Designing a minibinder against a DUF1569 domain-containing protein

The target is a DUF1569 domain-containing protein from Flavobacterium.

Target sequence: MTPSIFNQADNQKMIDRIQQLSSNSSALWGKMTVNQMFKHCAAAIDVALGNKDLKINFVLRFLGSMMRKIVLNAPNFKKNVATAKEFVFTGQYDFDASKQELIEKFQQFAIKGPHAIKDLQHPFWGNMTYDEWDVLMWKHLNHHLTQFGV

Starting binder sequence: DKLELLKLFRKRFKKSDFSSSEKKAQDKAFKELEKQVKNGDSISAYDLAFPFNLLVFYSGSPSKVSKEEKKVLKKALKKNGIDYDDFIGNDSI

The two are predicted to dock like this:
């Protein structure tokens, strides 16, 4: 049984995990606070929704497209892998606001279905199918929820 | 330092499971990237370090940064005002 961000029940299960977190939740690895993790995950979803544009060197994007299958075929995302500069959040953020932002953005996948994906072209990973976007968004959120013990 | 990091990145890519046509395309891409770095194009050390770090963890054995690779990474990041521990500690792709 393969979970999908577009499936209403599966999407809600991820939201239920987000709701288990408190302002006191701490990461099992890495340096992010829970609020920073919410901002980071919301920014990744913004790429899918068309709300965030990344400018990455053309040659690096080509190499990124070749790495896509390796990363997506891995059973889980690896710990302590760096992120693109545009996804780094080191400020202070409100717990309730950042949590709500993440929930509302993630819900859009279930509300709109696959067409929530504004542009199939990922700015680093290249052209992706709706199934590849589904896997990417699921694995990414799952990784960070697991990072925080939920 | 960017050139040293690029050499390590290329080496890791060569070890990955790709077809011969894909490896040929990789080689062309790395030659172009090396040319851009040598010409002083605006490719930051971070722009090279991020995807290198990603490939290290996903390309098989070893799936961690070697001591020698870490030394090259630290040097390149430091020259660009980036602390290695901050770079790693933000954990995600």
């Amino acid at each position: 049984m393969t979970p999908s961000i577009f499936n209403q029940a599966d999407n809600q299960k991820m939201i239920d995990r987000i709701q288990q977190l408190s302002s006191n939740s701490s990461a099992l690895w890495g340096k992010m606070t829970v609020n920073q993790m919410f901002k980071h995950c919301a920014a990744a979803i913004d790429v899918a929704l068309g709300n965030k544009d990344l400018k990455i060197n053309f040659v690096l994007r080509f190499l990124g497209s070749m790495m896509r299958k390796i990363v997506l075929n891995a059973p889980n995302f690896k710990k302590n892998v760096a992120t693109a500069k545009e996804f780094v959040f080191t400020g202070q953020y409100d717990f309730d606001a950042s949590k709500q932002e993440l929930i509302e953005k993630f819900q859009q996948f279930a509300i709109k279905g696959p067409h929530a994906i504004k542009d199939l072209q990922h700015p680093f990973w290249g052209n992706m199918t709706y199934d590849e976007w589904d896997v990417l968004m699921w694995k990414h959120l799952n990784h960070h929820l697991t990072q925080f013990g939920v | 330092d960017k050139l040293e990091l690029l050499k390590l990145f290329r080496k890791r890519f060569k070890k990955s499971d790709f077809s011969s046509s894909e490896k040929k395309a990789q080689d062309k891409a790395f030659k172009e990237l090396e040319k851009q770095v040598k010409n002083g194009d605006s490719i930051s050390a971070y722009d090279l370090a991020f995807p290198f770090n990603l490939l290290v963890f996903y390309s098989g054995s070893p799936s961690k940064v070697s001591k020698e690779e870490k030394k090259v990474l630290k040097k390149a990041l430091k020259k660009n005002g980036i602390d290695y521990d901050d770079f790693i500690g933000n954990d995600s792709i």

None of these binders has been made or tested, and all structures and binding effects are computed predictions.

Trial 1 introduces L33A, L48E, F50T and D86E, and the binder is predicted to hold the target far more loosely. In the starting design, L33 in helix 2 rests on target V59 and L60. In helix 3, L48 grazes target L60 and F50 covers target A82, T83, A84 and F124, while D86 in helix 5 forms a salt bridge with target K31. The variant cannot be placed reliably on the target. Lost hydrophobic surface is a plausible cause, though no single replacement can be blamed. The starting design remains the current lead.

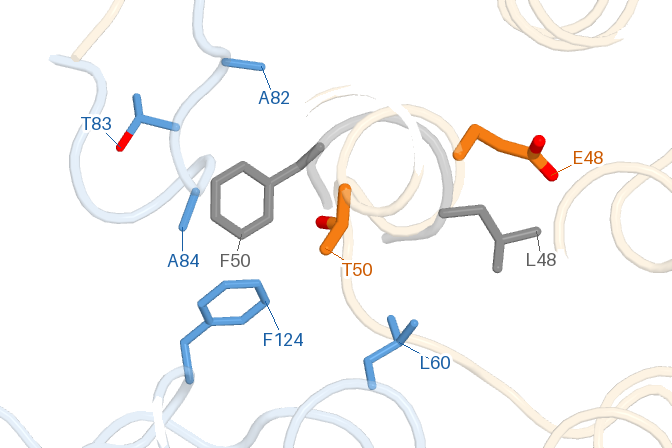
Binder replacements F50T and L48E, with old side chains in gray, new ones in orange, and target L60, A82, T83, A84 and F124 in blue. In every panel, a dashed line is a polar contact in that particular model; a bond that most other predictions lack is treated as absent in the text.

In trial 2, the sequence containing Q26L, P51Y and F87I is predicted to bind about as tightly as the current lead. Binder positions 26 and 87 keep their respective target partners, M66 and A82. In helix 3, P51 lies against target F124, whereas Y51 meets target L60 and G64 and hydrogen-bonds to the L60 backbone. Nearby, binder L54 loses target F124 and binder L55 loses target M67. Gains and losses may cancel, and the replacements are not kept.

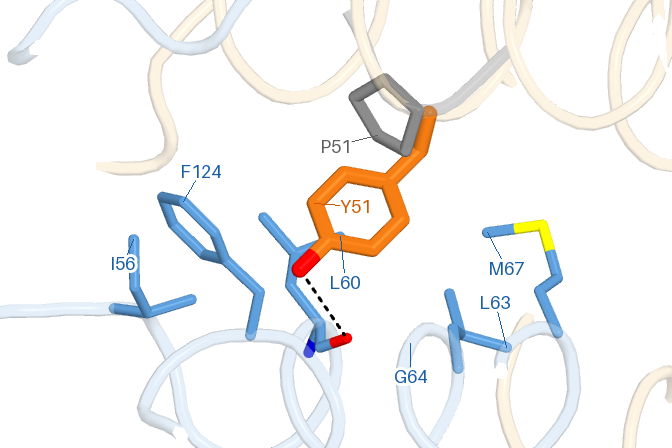
Binder replacement P51Y among target residues including L60, G64 and F124.

With N90Y in trial 3, binding is expected to increase. Binder N90, in helix 5, contacts only target V88, while the tyrosine also reaches target K31, M32 and T90. Its broad ring probably buries nonpolar surface on these loops that a short amide cannot cover, outweighing a lost contact between binder D91 and target K79. This variant becomes the current lead.

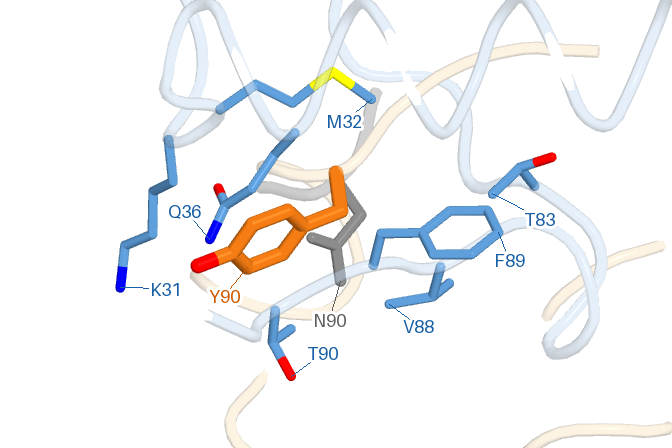
Binder replacement N90Y with target residues including K31, M32, V88 and T90.

The D47P form in trial 4 is predicted to perform worse than the current lead. Binder D47 only brushes target L60 and K85, and proline brushes L60 alone. Contacts shift elsewhere, with gains for binder Y46 and D91 and losses for binder L54 and I88. Proline restricts the backbone and lacks an amide hydrogen, so it may disturb helix 3. It also removes a negative charge near the target lysine. D47 stays.

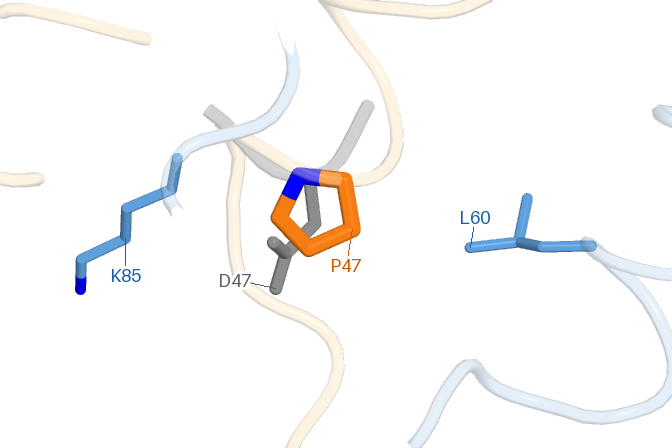
Binder replacement D47P beside target L60 and K85.

Trial 5 makes Y46Q, and the modelled variant associates with the target less readily than the current lead. At this helix 3 position both residues hydrogen-bond to the backbone of target T83 and lean on target K85, but glutamine gives up target A84. Binder L54 also loses target V71. Since the hydrogen bond survives, the result suggests that the ring's packing has value of its own. Y46 is retained.

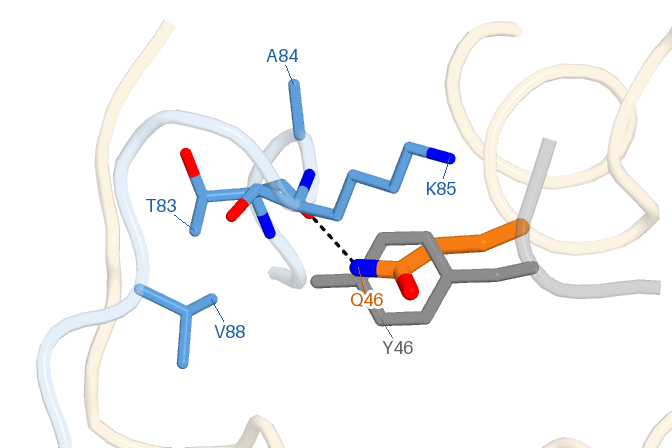
Binder replacement Y46Q with target T83, A84, K85 and V88.

Trial 6 combines P51M, L55V and I93H, and the binder is predicted to grip the target more tightly. Binder P51 makes only glancing contacts in the current lead, whereas M51 extends from helix 3 to target L60, L63 and F124, a hydrophobic group well suited to a flexible, nonpolar side chain. Binder V55 keeps the leucine's contact with target M67. At the binder's C terminus, position 93 exchanges target W125 for F77 and H140. The contributions cannot be separated, and all three replacements pass into the current lead.

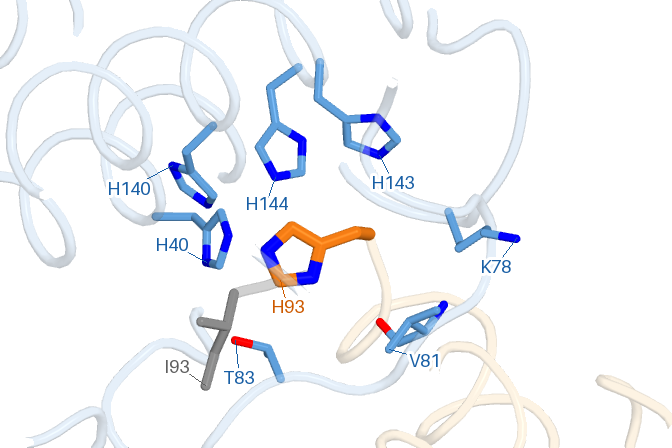
Binder replacement I93H, with the old binder laid onto the new pose, near target residues including H40, H140, H143 and H144.

In trial 7, the sequence containing A29L, G89K and D91G is predicted to bind more loosely. In helix 2, binder L29 adds target V59 to the alanine's partners, F62 and L63, but binder A25 loses target F62. Binder K89 keeps the backbone hydrogen bond to target K31 and now lies against that residue. Binder G91 gains a backbone hydrogen bond to target T83, which the aspartate only skims. Despite these additions, adjacent positive charges or crowding along helix 2 may carry a cost. The set is discarded.

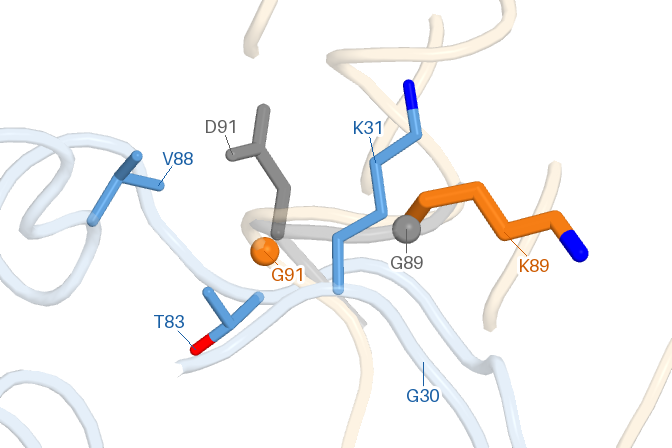
Binder replacements D91G and G89K with target G30, K31, T83 and V88.

With E22D in trial 8, binding is expected to stay roughly level with the current lead. Binder E22 reaches from helix 2 to target M66, while the shorter aspartate has no lasting partner. Binder F18 also shifts from target M66 to M67. The glutamate's contact therefore seems to matter little, but with no advantage to the change, E22 stays.

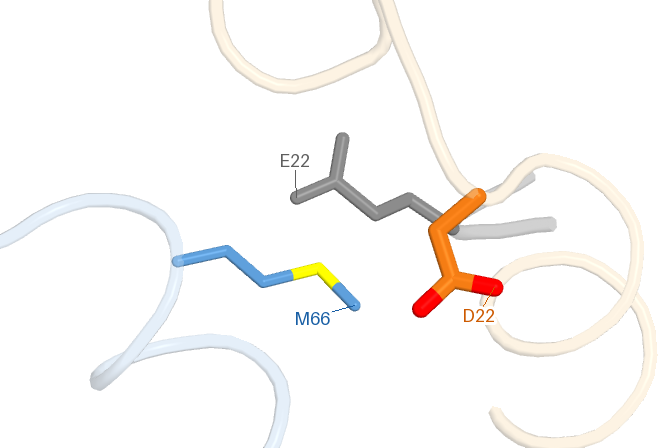
Binder replacement E22D beside target M66.

The form carrying F13I, F18V and I88H in trial 9 is predicted to perform far worse than the current lead. Binder F13 in helix 1 sits on target L63 and M67, and F18 in the following loop sits on target M66. Neither smaller replacement maintains contact. Binder H88 hydrogen-bonds to the backbone of target N80, which isoleucine only grazes, while binder N53 loses its hold on target V81 and A82. The target's hydrophobic helix probably calls for the reach of the aromatic rings, although neither is tested alone. None of the replacements is kept.

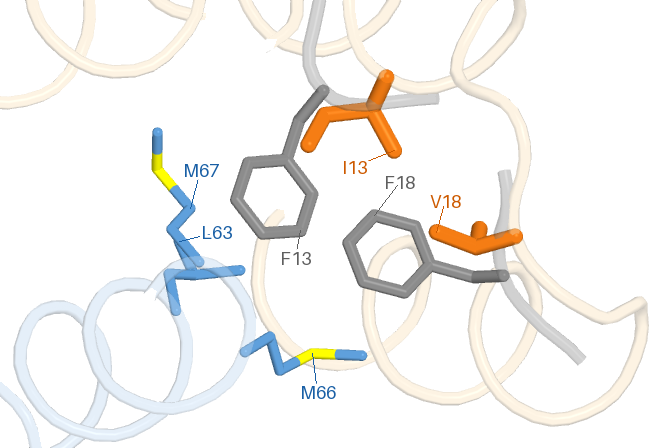
Binder replacements F13I and F18V with target L63, M66 and M67.

Trial 10 makes F9Y, giving a variant computed to associate less readily than the current lead. Either ring rests on target L63 from helix 1, so the contacts do not explain the difference. One possibility is that the added hydroxyl is poorly accommodated in nonpolar surroundings. F9 remains.

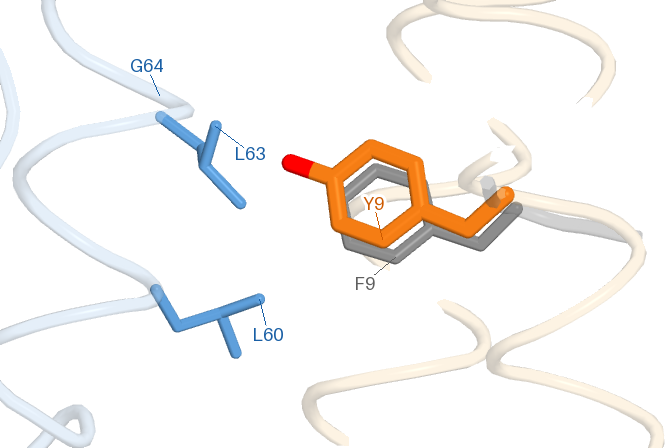
Binder replacement F9Y near target L60, L63 and G64.

Trial 11 brings together L33F, Y46V, D47K and L54K, and the binder is predicted to hold the target far more loosely. No dependable bound arrangement emerges, so only the old contacts offer clues. Binder L54 in helix 3 nestles against target F124 and W125, where a lysine charge could be costly to bury. Binder K47 might repel target K85, V46 lacks the ring that covers target A84, and F33 might crowd target V59 and L60. Any of these could contribute, and the current lead is unchanged.

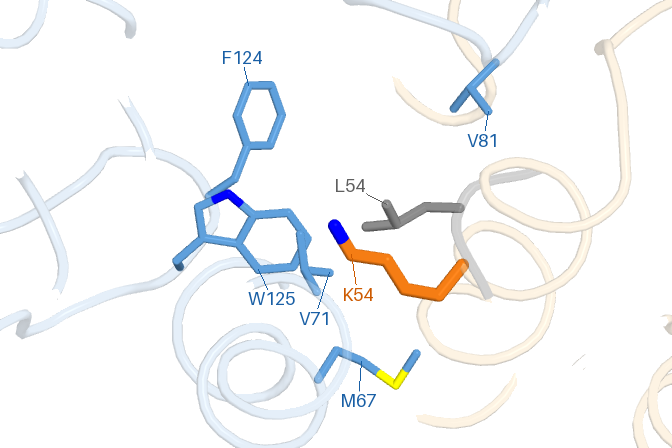
Binder replacement L54K with target M67, V71, V81, F124 and W125.

With E32R in trial 12, binding is expected to decrease. Both side chains merely skim target V59 from helix 2, so the direct contacts offer little explanation. Elsewhere, binder Q26 loses target L63 and binder Y58 loses target V81, which may reflect a small shift in the binder's seating after the charge reversal. The replacement is dropped.

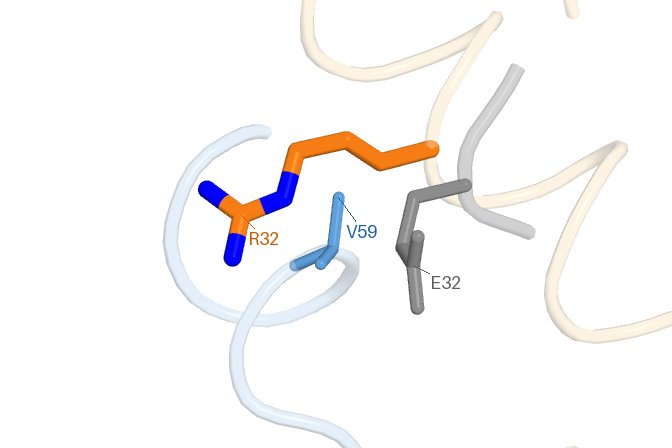
Binder replacement E32R beside target V59.

The form carrying F30R, Q36R and F87W in trial 13 is predicted to fare far worse than the current lead. In helix 2, binder F30 presses on target L63, but R30 finds no stable partner. Binder position 36 trades a hydrogen bond to target N57 for contact with target V59, while W87 keeps the phenylalanine's partner, target A82. Binder F9, F13 and F18 also lose contacts with the target helix. Placing a charge among these aromatic residues may unsettle the whole group, though the trial does not isolate that effect. The set is rejected.

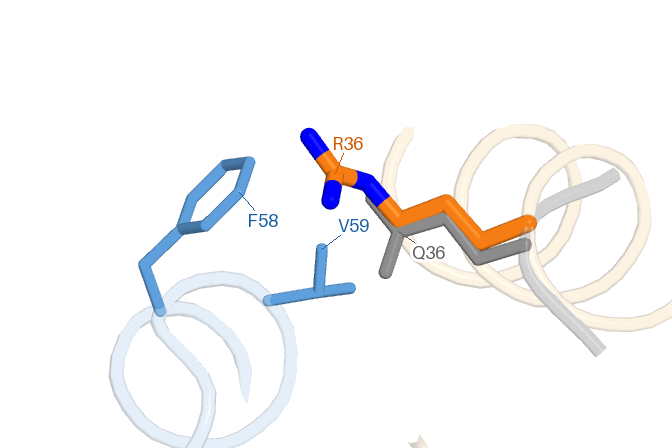
Binder replacement Q36R, with the old binder laid onto the new pose, beside target F58 and V59.

Trial 14 makes F13W, Q26A, E32L and D91G, and the modelled variant associates more readily than the current lead. Binder W13 retains target L63 and M67 and adds M66, while A26 largely withdraws from target L63 and M66. Binder L32 settles against target V59, a nonpolar partner that glutamate hardly reaches. Binder G91 makes only light contacts, and D47 gains a salt bridge with target K85. Better hydrophobic coverage of the target helix is a reasonable explanation. D91G also appears in the unsuccessful trial 7, so its own effect is unclear. All four replacements enter the current lead.

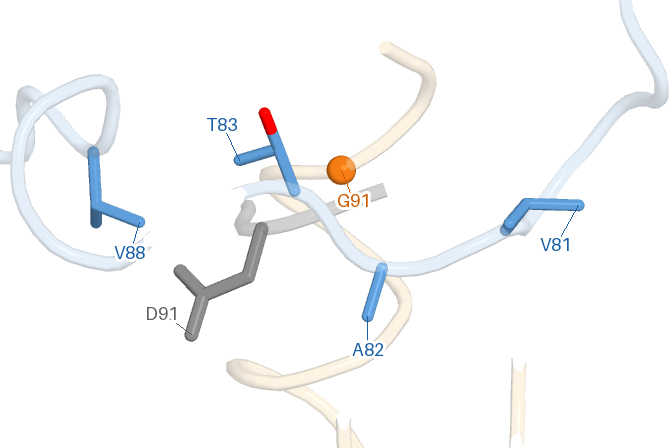
Binder replacement D91G with target V81, A82, T83 and V88.

In trial 15, the sequence containing W13Q, L32M, D47M and G91W is predicted to bind far more loosely. Binder Q13 retains only a faint touch on target M66 in place of the tryptophan's broad contact. Binder M32 adds target F58, and M47 exchanges the salt bridge for contact with target I56, L60 and F124. Binder W91 lies on target T83 and V88, but its neighbor S92 loses a backbone hydrogen bond to target V81. The new nonpolar contacts apparently fail to repay the losses, and the set is not kept.

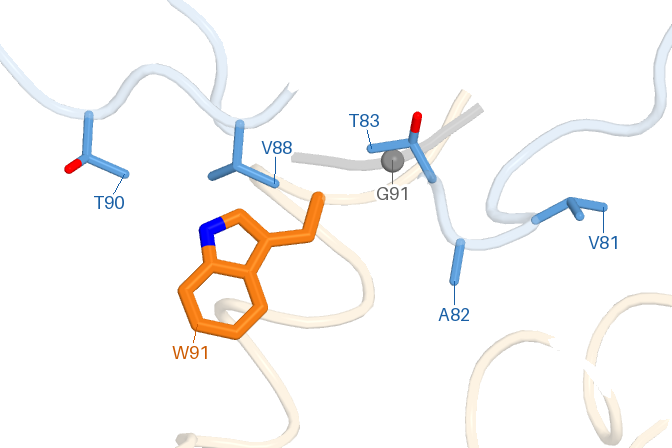
Binder replacement G91W with target V81, A82, T83, V88 and T90.

The best design overall comes from trial 14 and carries F13W, Q26A, E32L, P51M, L55V, N90Y, D91G and I93H. It is predicted to bind far better than the starting design, and its interface is modelled with confidence.

Final binder sequence: DKLELLKLFRKRWKKSDFSSSEKKAADKAFKLLEKQVKNGDSISAYDLAFMFNLVVFYSGSPSKVSKEEKKVLKKALKKNGIDYDDFIGYGSH

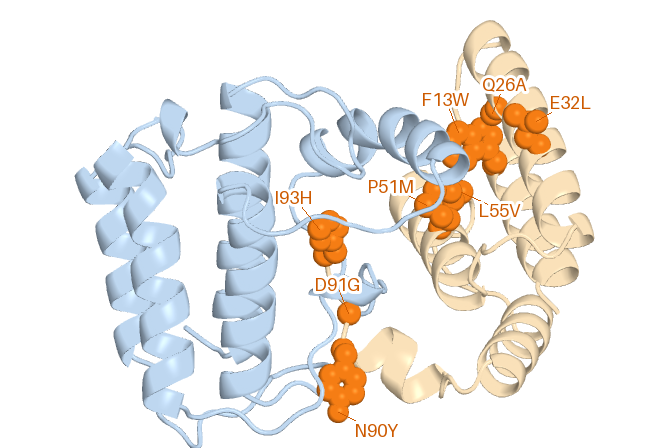
The whole final complex, with the target in pale blue, the binder in pale orange and side chains that differ from the start as orange spheres.

The predictions favor a binder that covers the target helix from V59 to I70 with hydrophobic side chains: large aromatics at binder positions 9, 13, 18 and 30, leucines at 32 and 33, and methionine at 51. Along binder helix 3, they favor rings at 46 and 50 against the target stretch from A82 to K85, aspartate at 47 near target K85, and a nonpolar residue at 54 against target F124 and W125. Binder N53, F57 and Y58 also line the interface but are never varied. Near the binder's C terminus, the favored arrangement is tyrosine at 90, flanked by backbone hydrogen bonds from G89 and S92 to target K31 and V81.

Single replacements support binder F9, Y46, D47 and Y90 most directly, while the other preferences rest on grouped changes and modelled contacts. The predictions argue against shrinking the aromatic residues or putting charges in the hydrophobic face, and against tyrosine at 9, arginine at 32 and proline at 47.